Researcher: The target is an OmdA domain containing protein: MTEREVLDVRAPEHWEQWLEANHDTASDVWVRLFNKAAGDVPLGYGEAVEIALCFGWIDSLARGYDEVSRIQRFSPRTPKSAWSKSNVDRVTRLIESGRMRPQGLRHVDAAKAEGRWPPIQADGGTP

The starting antibody Fv, numbered sequentially along each chain, is: VH: QVQLVQSGAEVKKPGASVKVSCKAFGYTFLKYDLHWVRQAPGQGLEWVGWIWNGDGNTNYAQKFQGRVTMTRDTSISTAYMELSRLRSDDTAVYYCARDRNPKVPTVIWGQGTMVTVSS VL: DIQMTQSPSSVSASVGDRVTIACRASESIDKHLNWYQQRPGKAPQLLIYAASKEQSGVPSRFSGSGSGTDFTLTINSLQPEDFATYYCQQEHSPPLTFGGGTKLEIK

Structure prediction before any mutation:
Amino acid sequence: MTEREVLDVRAPEHWEQWLEANHDTASDVWVRLFNKAAGDVPLGYGEAVEIALCFGWIDSLARGYDEVSRIQRFSPRTPKSAWSKSNVDRVTRLIESGRMRPQGLRHVDAAKAEGRWPPIQADGGTP
Amino acid sequence: QVQLVQSGAEVKKPGASVKVSCKAFGYTFLKYDLHWVRQAPGQGLEWVGWIWNGDGNTNYAQKFQGRVTMTRDTSISTAYMELSRLRSDDTAVYYCARDRNPKVPTVIWGQGTMVTVSS
Amino acid sequence: DIQMTQSPSSVSASVGDRVTIACRASESIDKHLNWYQQRPGKAPQLLIYAASKEQSGVPSRFSGSGSGTDFTLTINSLQPEDFATYYCQQEHSPPLTFGGGTKLEIK
């Protein structure tokens, strides 16, 4: 793991701006997410996932960073990326609200075409 | 000295539960994830799940979902893995491991706890 | 779940030999691959992370390479202490699956 790939995002729009600029060229990125003990939560996990899904990105591994934060890796979905119930629910809301982008929709359409939408119920929590 | 010390060997009957402890020494417990990995006799390694000691958040491999619970007690720097409804194929050595992070790129393993499930 | 396939399952070699162990992922895992060494009766120890980065204290005769789906661990000039079982592990996405292992035995 390299330290140079940890984004210290201070607001949801900063994460969205990073994705706007990098979603089609970067292979992954770590986003620093704070827990409740930090008091200030500038970007919540759920919101970070929703924004990523709009660009066809998905969360995966997380690691402890310090006493008040952890880092969450995001990367582009692959054709084989699994769909959790939580992410299906998020994407459904994003489509209904008009927030989904073409990049994210292509992955949803591919999953539907392959019979993977909605997935067989596997209650594994996030994602 | 950084180390993880696990509880002793357990012998259980099918249907019972086991709770393995993993006590951390020499580092800031809250900063790291702990992984649980098992190894059946003569077999390879199998990931069970992880817990972030900072907030208690967990992630379990699907095959253990509903049977495993990972917790921690931050006041004594100790993590726990409880596996319920034991079967003979749960017989294995169970390891805890402190994951690395960007500041400390080393992984530390506990010594392992043998859990034997036999009728 | 991402499946990890190691080959060979065992290899017999002499001190001084060069050995290469292969690991294949069922889908692209970028460079998110670890190699572990496990000596008999001991816990595993991390050798390589991020496909090619050696953990501190790992002898230079160990090297890792690959990205995407195909990865190798190479041990140049085997030493007596290298006779162990080697595991790859992906850390691209949970569950963090291991390969089946490669047992390295003295010839």

Modeller: Every structure and binding outcome here comes from computation, not experiment.

Researcher: The first candidate is light D30->H, in CDR-L1, where the aspartate sits near the like-charged target D28. Does the antibody bind more or less avidly?

Modeller: Apparently neither; predicted binding looks unchanged. The histidine meets target S75, P76 and T78 and hydrogen-bonds to the P76 backbone, but these contacts bring no clear gain. The starting design remains the reference.

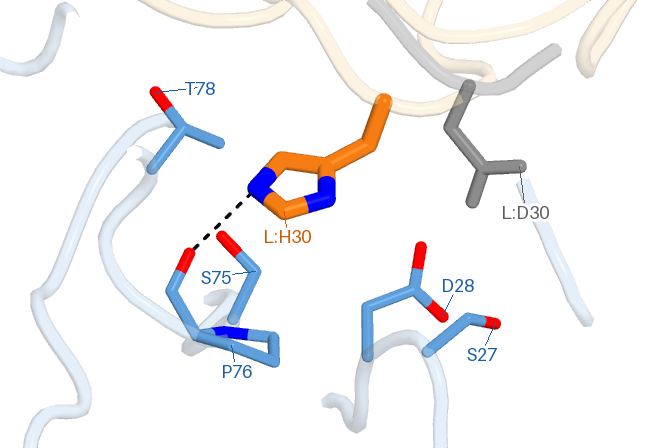
Light D30->H, with the old side chain gray, the new one orange, and target S27, D28, S75, P76 and T78 blue. In every panel, a dashed line is a polar contact in that particular model; the text follows the consensus of the predictions, so the two can differ.

Researcher: Light P94, in CDR-L3, rests against target S60. Does light P94->F leave affinity intact?

Modeller: Predicted affinity actually increases, and this becomes the reference. The phenylalanine lies against target L61 and A62, and its backbone hydrogen-bonds to that of S60. The ring probably covers this strand better, while replacing proline frees a backbone NH. Elsewhere, heavy D55 gains a salt bridge to target R70.

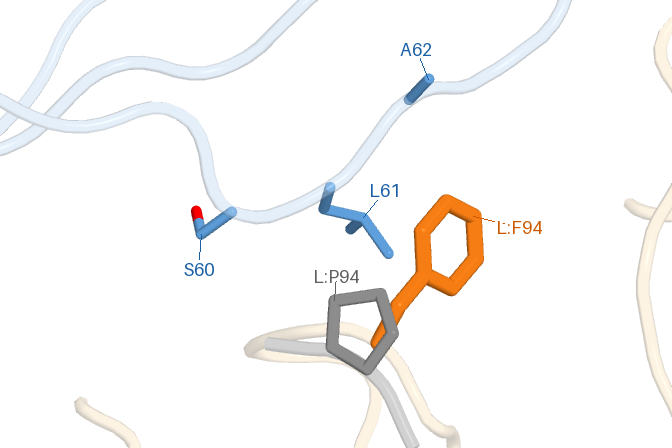
Light P94->F beside target S60, L61 and A62.

Researcher: Heavy D99, in CDR-H3, forms a salt bridge with target R63. Is heavy D99->L deleterious?

Modeller: Yes, it is predicted to be severely so, and we keep the reference. The antibody can no longer be placed reliably on the target. Leucine presumably leaves the arginine without an important countercharge.

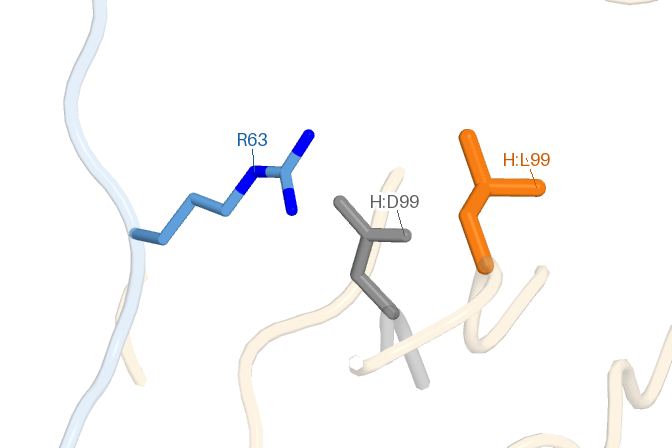
Heavy D99->L with target R63.

Researcher: Next is heavy G54->A + heavy D99->P. The glycine, in CDR-H2, grazes target N35, and the aspartate pairs with target R63. Should I worry about binding?

Modeller: Yes, it is predicted to worsen, so neither is kept. Proline touches target R63 without a salt bridge, alanine finds no stable contact, and the antibody shifts position. The lost charge is a plausible cause, though the substitutions are not separated here.

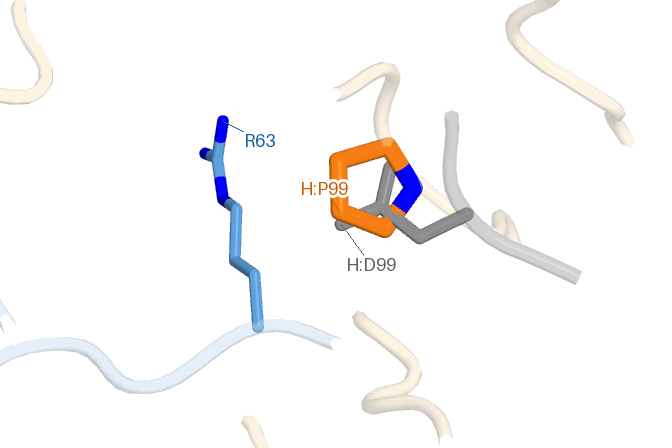
Heavy D99->P with target R63.

Researcher: Light H32, in CDR-L1, hydrogen-bonds to target R73, and light F94 lies along target S60 to A62. What does light H32->D + light F94->E do to the strength of the complex?

Modeller: It weakens it greatly in the prediction, and the reference stands. No reliable arrangement emerges, so contacts cannot tell us which substitution is responsible. A carboxylate may be a poor match for the nonpolar target L61 and A62.

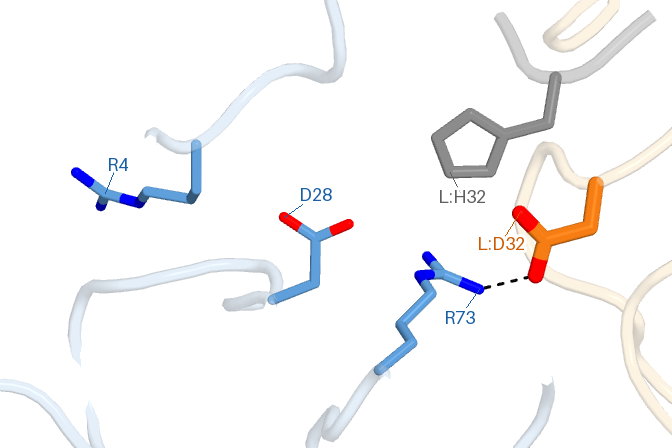
Light H32->D with target R4, D28 and R73.

Researcher: In the reference, light D30 pairs with target R4 while lying near target D28, and light F94 covers target L61 and A62. Would light D30->L + light F94->Y help or hurt?

Modeller: Neither, really, as modelled, so the reference stays. Leucine only brushes target S27. Tyrosine keeps the contact with target L61 and hydrogen-bonds to the A62 backbone, suggesting that either aromatic ring can serve.

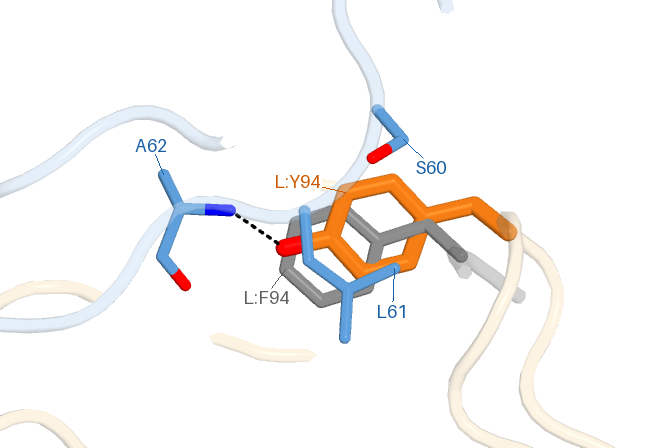
Light F94->Y beside target S60, L61 and A62.

Researcher: Heavy G54 hardly reaches target N35. After heavy G54->L, is binding more or less avid?

Modeller: Computed binding looks unchanged, and glycine stays. Leucine reaches target N35, E67 and V68, but the salt bridge from heavy D55 to target R70 disappears, so gains and losses may cancel. This tolerance also hints that proline was the trouble in heavy G54->A + heavy D99->P.

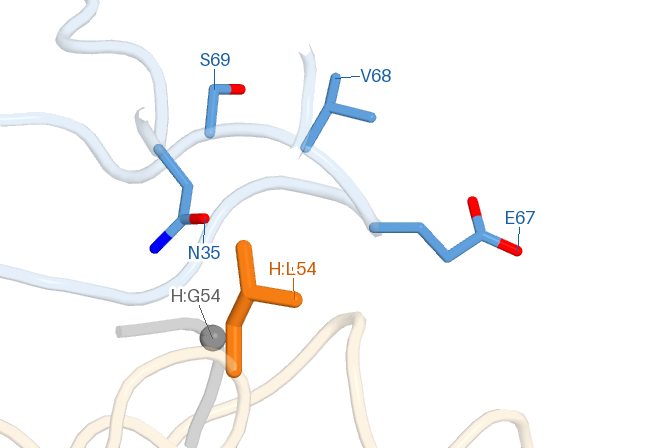
Heavy G54->L with target N35, E67, V68 and S69.

Researcher: Light Y49 is a framework residue with no consistent target contact. Does light Y49->V leave affinity intact?

Modeller: Yes, predicted affinity is intact. Valine does not engage the target either, which probably explains the indifference. It is not carried forward.

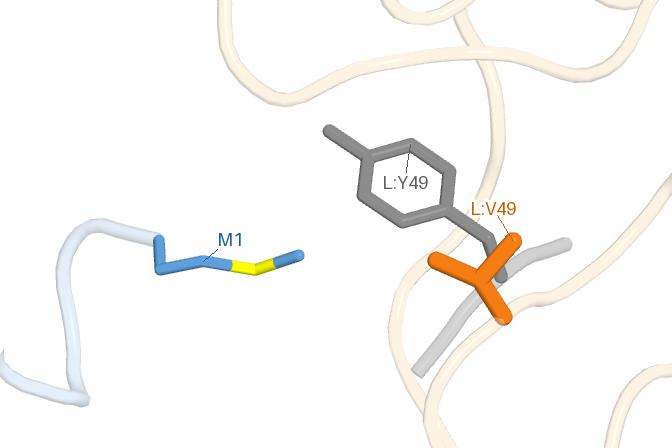
Light Y49->V with target M1.

Researcher: Heavy T28, in CDR-H1, leans on target E67. Is heavy T28->R deleterious?

Modeller: No, it is predicted to be neutral, and threonine stays. Arginine forms a salt bridge with target E67, while light H32 loses its hydrogen bond to target R73. The new pair may merely repay the cost of desolvating and ordering a long side chain.

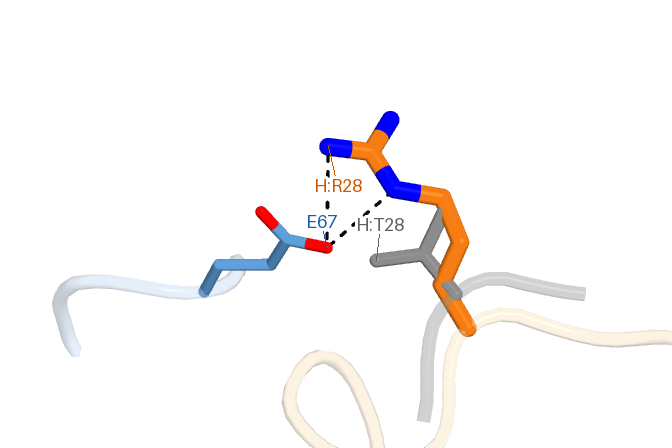
Heavy T28->R beside target E67.

Researcher: Light S93, in CDR-L3, touches target S60. I'm worried light S93->R might wreck binding. Should I be?

Modeller: No, it seems to leave modelled binding alone. Arginine touches the same serine and finds no acidic partner, so its charge apparently adds little. The reference is unchanged.

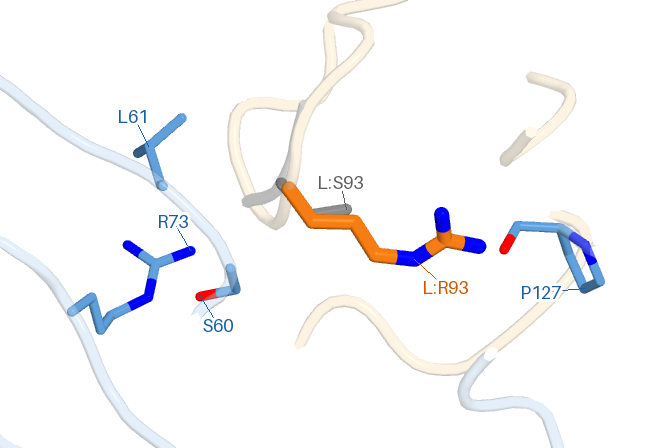
Light S93->R with target S60, L61, R73 and P127.

Researcher: Back to light Y49, which has no lasting hold on the target. What does light Y49->S do to the strength of the complex?

Modeller: Nothing notable is predicted, and tyrosine stays. Serine just skims target M1. Hydrogen bonds from heavy R100 to target R63 and from light H32 to target R73 drop out without evident cost. Side-chain size seems to matter little here.

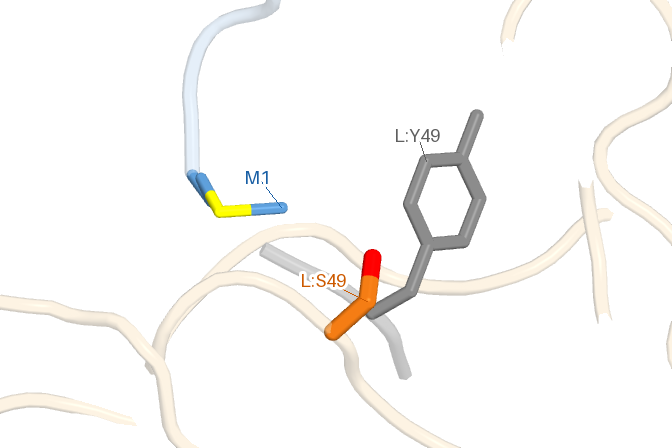
Light Y49->S with target M1.

Researcher: Heavy W50, in CDR-H2, sits against target A62. Would heavy W50->M help or hurt?

Modeller: Neither, by the prediction, so the reference holds. Methionine makes no persistent contact, and light F94 loses its backbone hydrogen bond to target S60. That suggests neither the tryptophan contact nor that bond is essential.

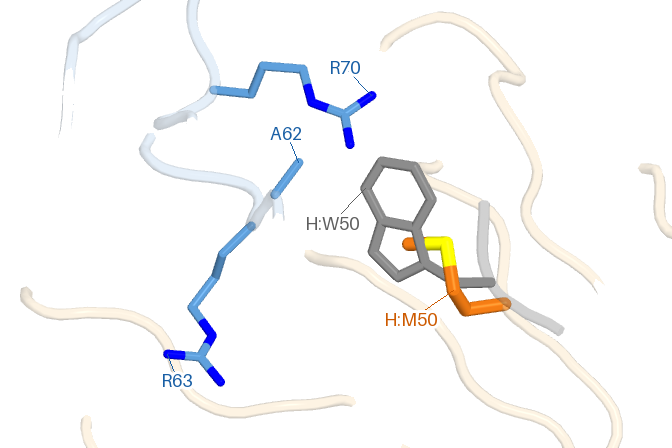
Heavy W50->M with target A62, R63 and R70.

Researcher: Light F94 has that backbone bond and its contacts with target L61 and A62. After light F94->S, does the antibody bind more or less avidly?

Modeller: Less avidly, the prediction says, so phenylalanine stays. Serine has no stable contact, and hydrogen bonds from heavy D33 to target G64 and heavy R100 to target R63 also go. Since serine has a backbone NH too, the advantage of phenylalanine probably lies mainly in its ring.

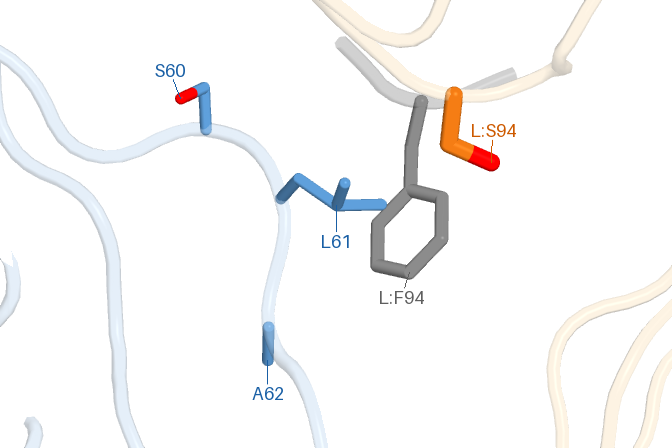
Light F94->S with target S60, L61 and A62.

Researcher: Now light H32->D alone, replacing the histidine that touches and hydrogen-bonds to target R73. Is it deleterious?

Modeller: No, it is computed to be neutral, and is not adopted. Aspartate forms a salt bridge with target R4 instead, perhaps an even trade. The large loss with light H32->D + light F94->E therefore points to the glutamate, alone or in combination.

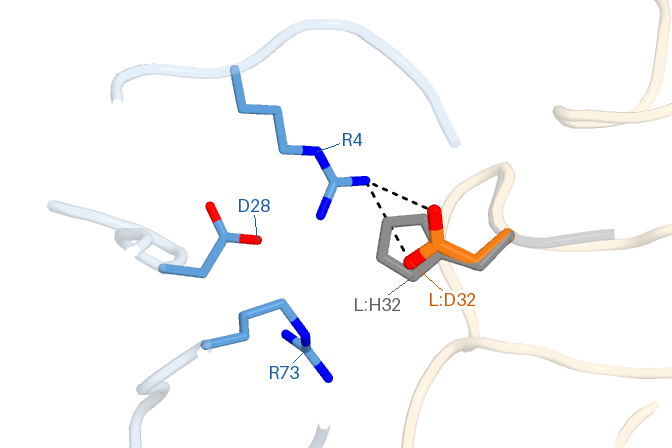
Light H32->D with target R4, D28 and R73.

Researcher: In CDR-H3, heavy N101 lightly brushes target R63, G64 and Y65, while heavy V104 has no regular contact. What does heavy N101->T + heavy V104->D do to the complex?

Modeller: It is predicted to strengthen it, and both enter the reference. Threonine settles against target G64, while aspartate still has no steady partner on the target. The branched threonine might fit more snugly, or the loop might be better shaped, but the contacts explain little and neither substitution can be credited alone.

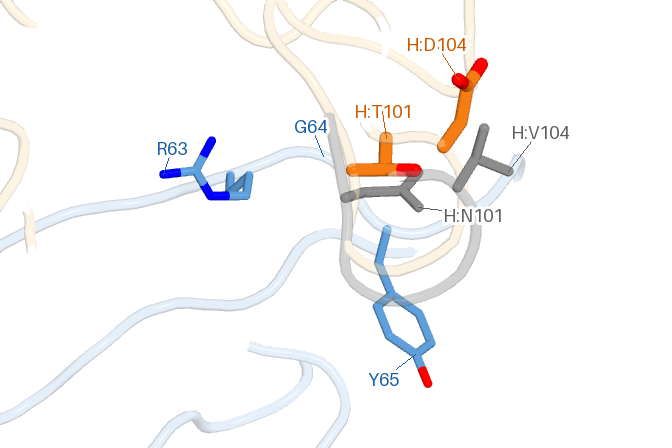
Heavy N101->T + heavy V104->D with target R63, G64 and Y65.

Researcher: Heavy N57, in CDR-H2, lies against target R70. Would heavy N57->D help or hurt?

Modeller: Help, according to the prediction, and it is carried forward. Aspartate keeps that contact and adds a salt bridge, joining heavy D55 at target R70. Heavy W52 also gains a hydrogen bond to target N35. The likely benefit is a complementary charge on a side chain whose shape already fits.

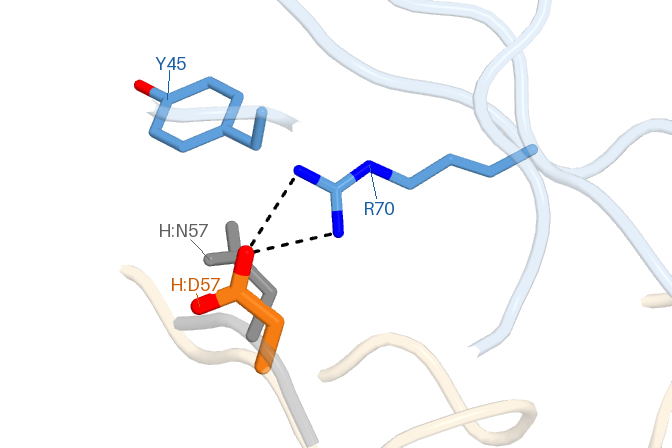
Heavy N57->D with target Y45 and R70.

Researcher: Which candidate is best overall?

Modeller: The one carrying light P94->F + heavy N101->T + heavy V104->D + heavy N57->D. It is predicted to bind far better than the start, with a confidently modelled interface. Its sequence is: VH: QVQLVQSGAEVKKPGASVKVSCKAFGYTFLKYDLHWVRQAPGQGLEWVGWIWNGDGDTNYAQKFQGRVTMTRDTSISTAYMELSRLRSDDTAVYYCARDRTPKDPTVIWGQGTMVTVSS VL: DIQMTQSPSSVSASVGDRVTIACRASESIDKHLNWYQQRPGKAPQLLIYAASKEQSGVPSRFSGSGSGTDFTLTINSLQPEDFATYYCQQEHSFPLTFGGGTKLEIK

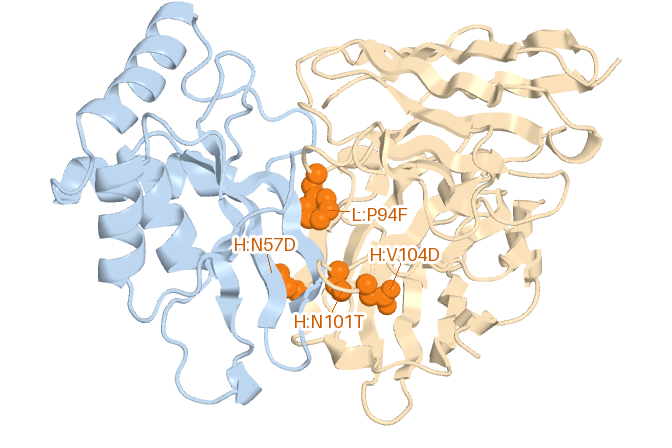
The whole final complex, with the target pale blue, the antibody pale orange, and side chains that differ from the start as orange spheres.

Researcher: What does this target want from a binder?

Modeller: The predictions favor acidic side chains facing the arginines on its strands: heavy D99 and light E91 at target R63, and heavy D55 and D57 at target R70. Of these, only heavy positions 99 and 57 are probed directly. They also favor an aromatic ring at light 94, against target L61 and A62, and heavy T101 and D104 taken together. Heavy W52 and P102 cover the neighboring strand surface, and the backbones of light E91 and H92 hydrogen-bond to target R73, though no candidate varies them.

The predictions argue against giving up the charge at heavy 99, or putting proline, serine or probably glutamate at light 94. Extra contacts at light 30, heavy 28 or heavy 54 bring no expected gain, even when one is a salt bridge.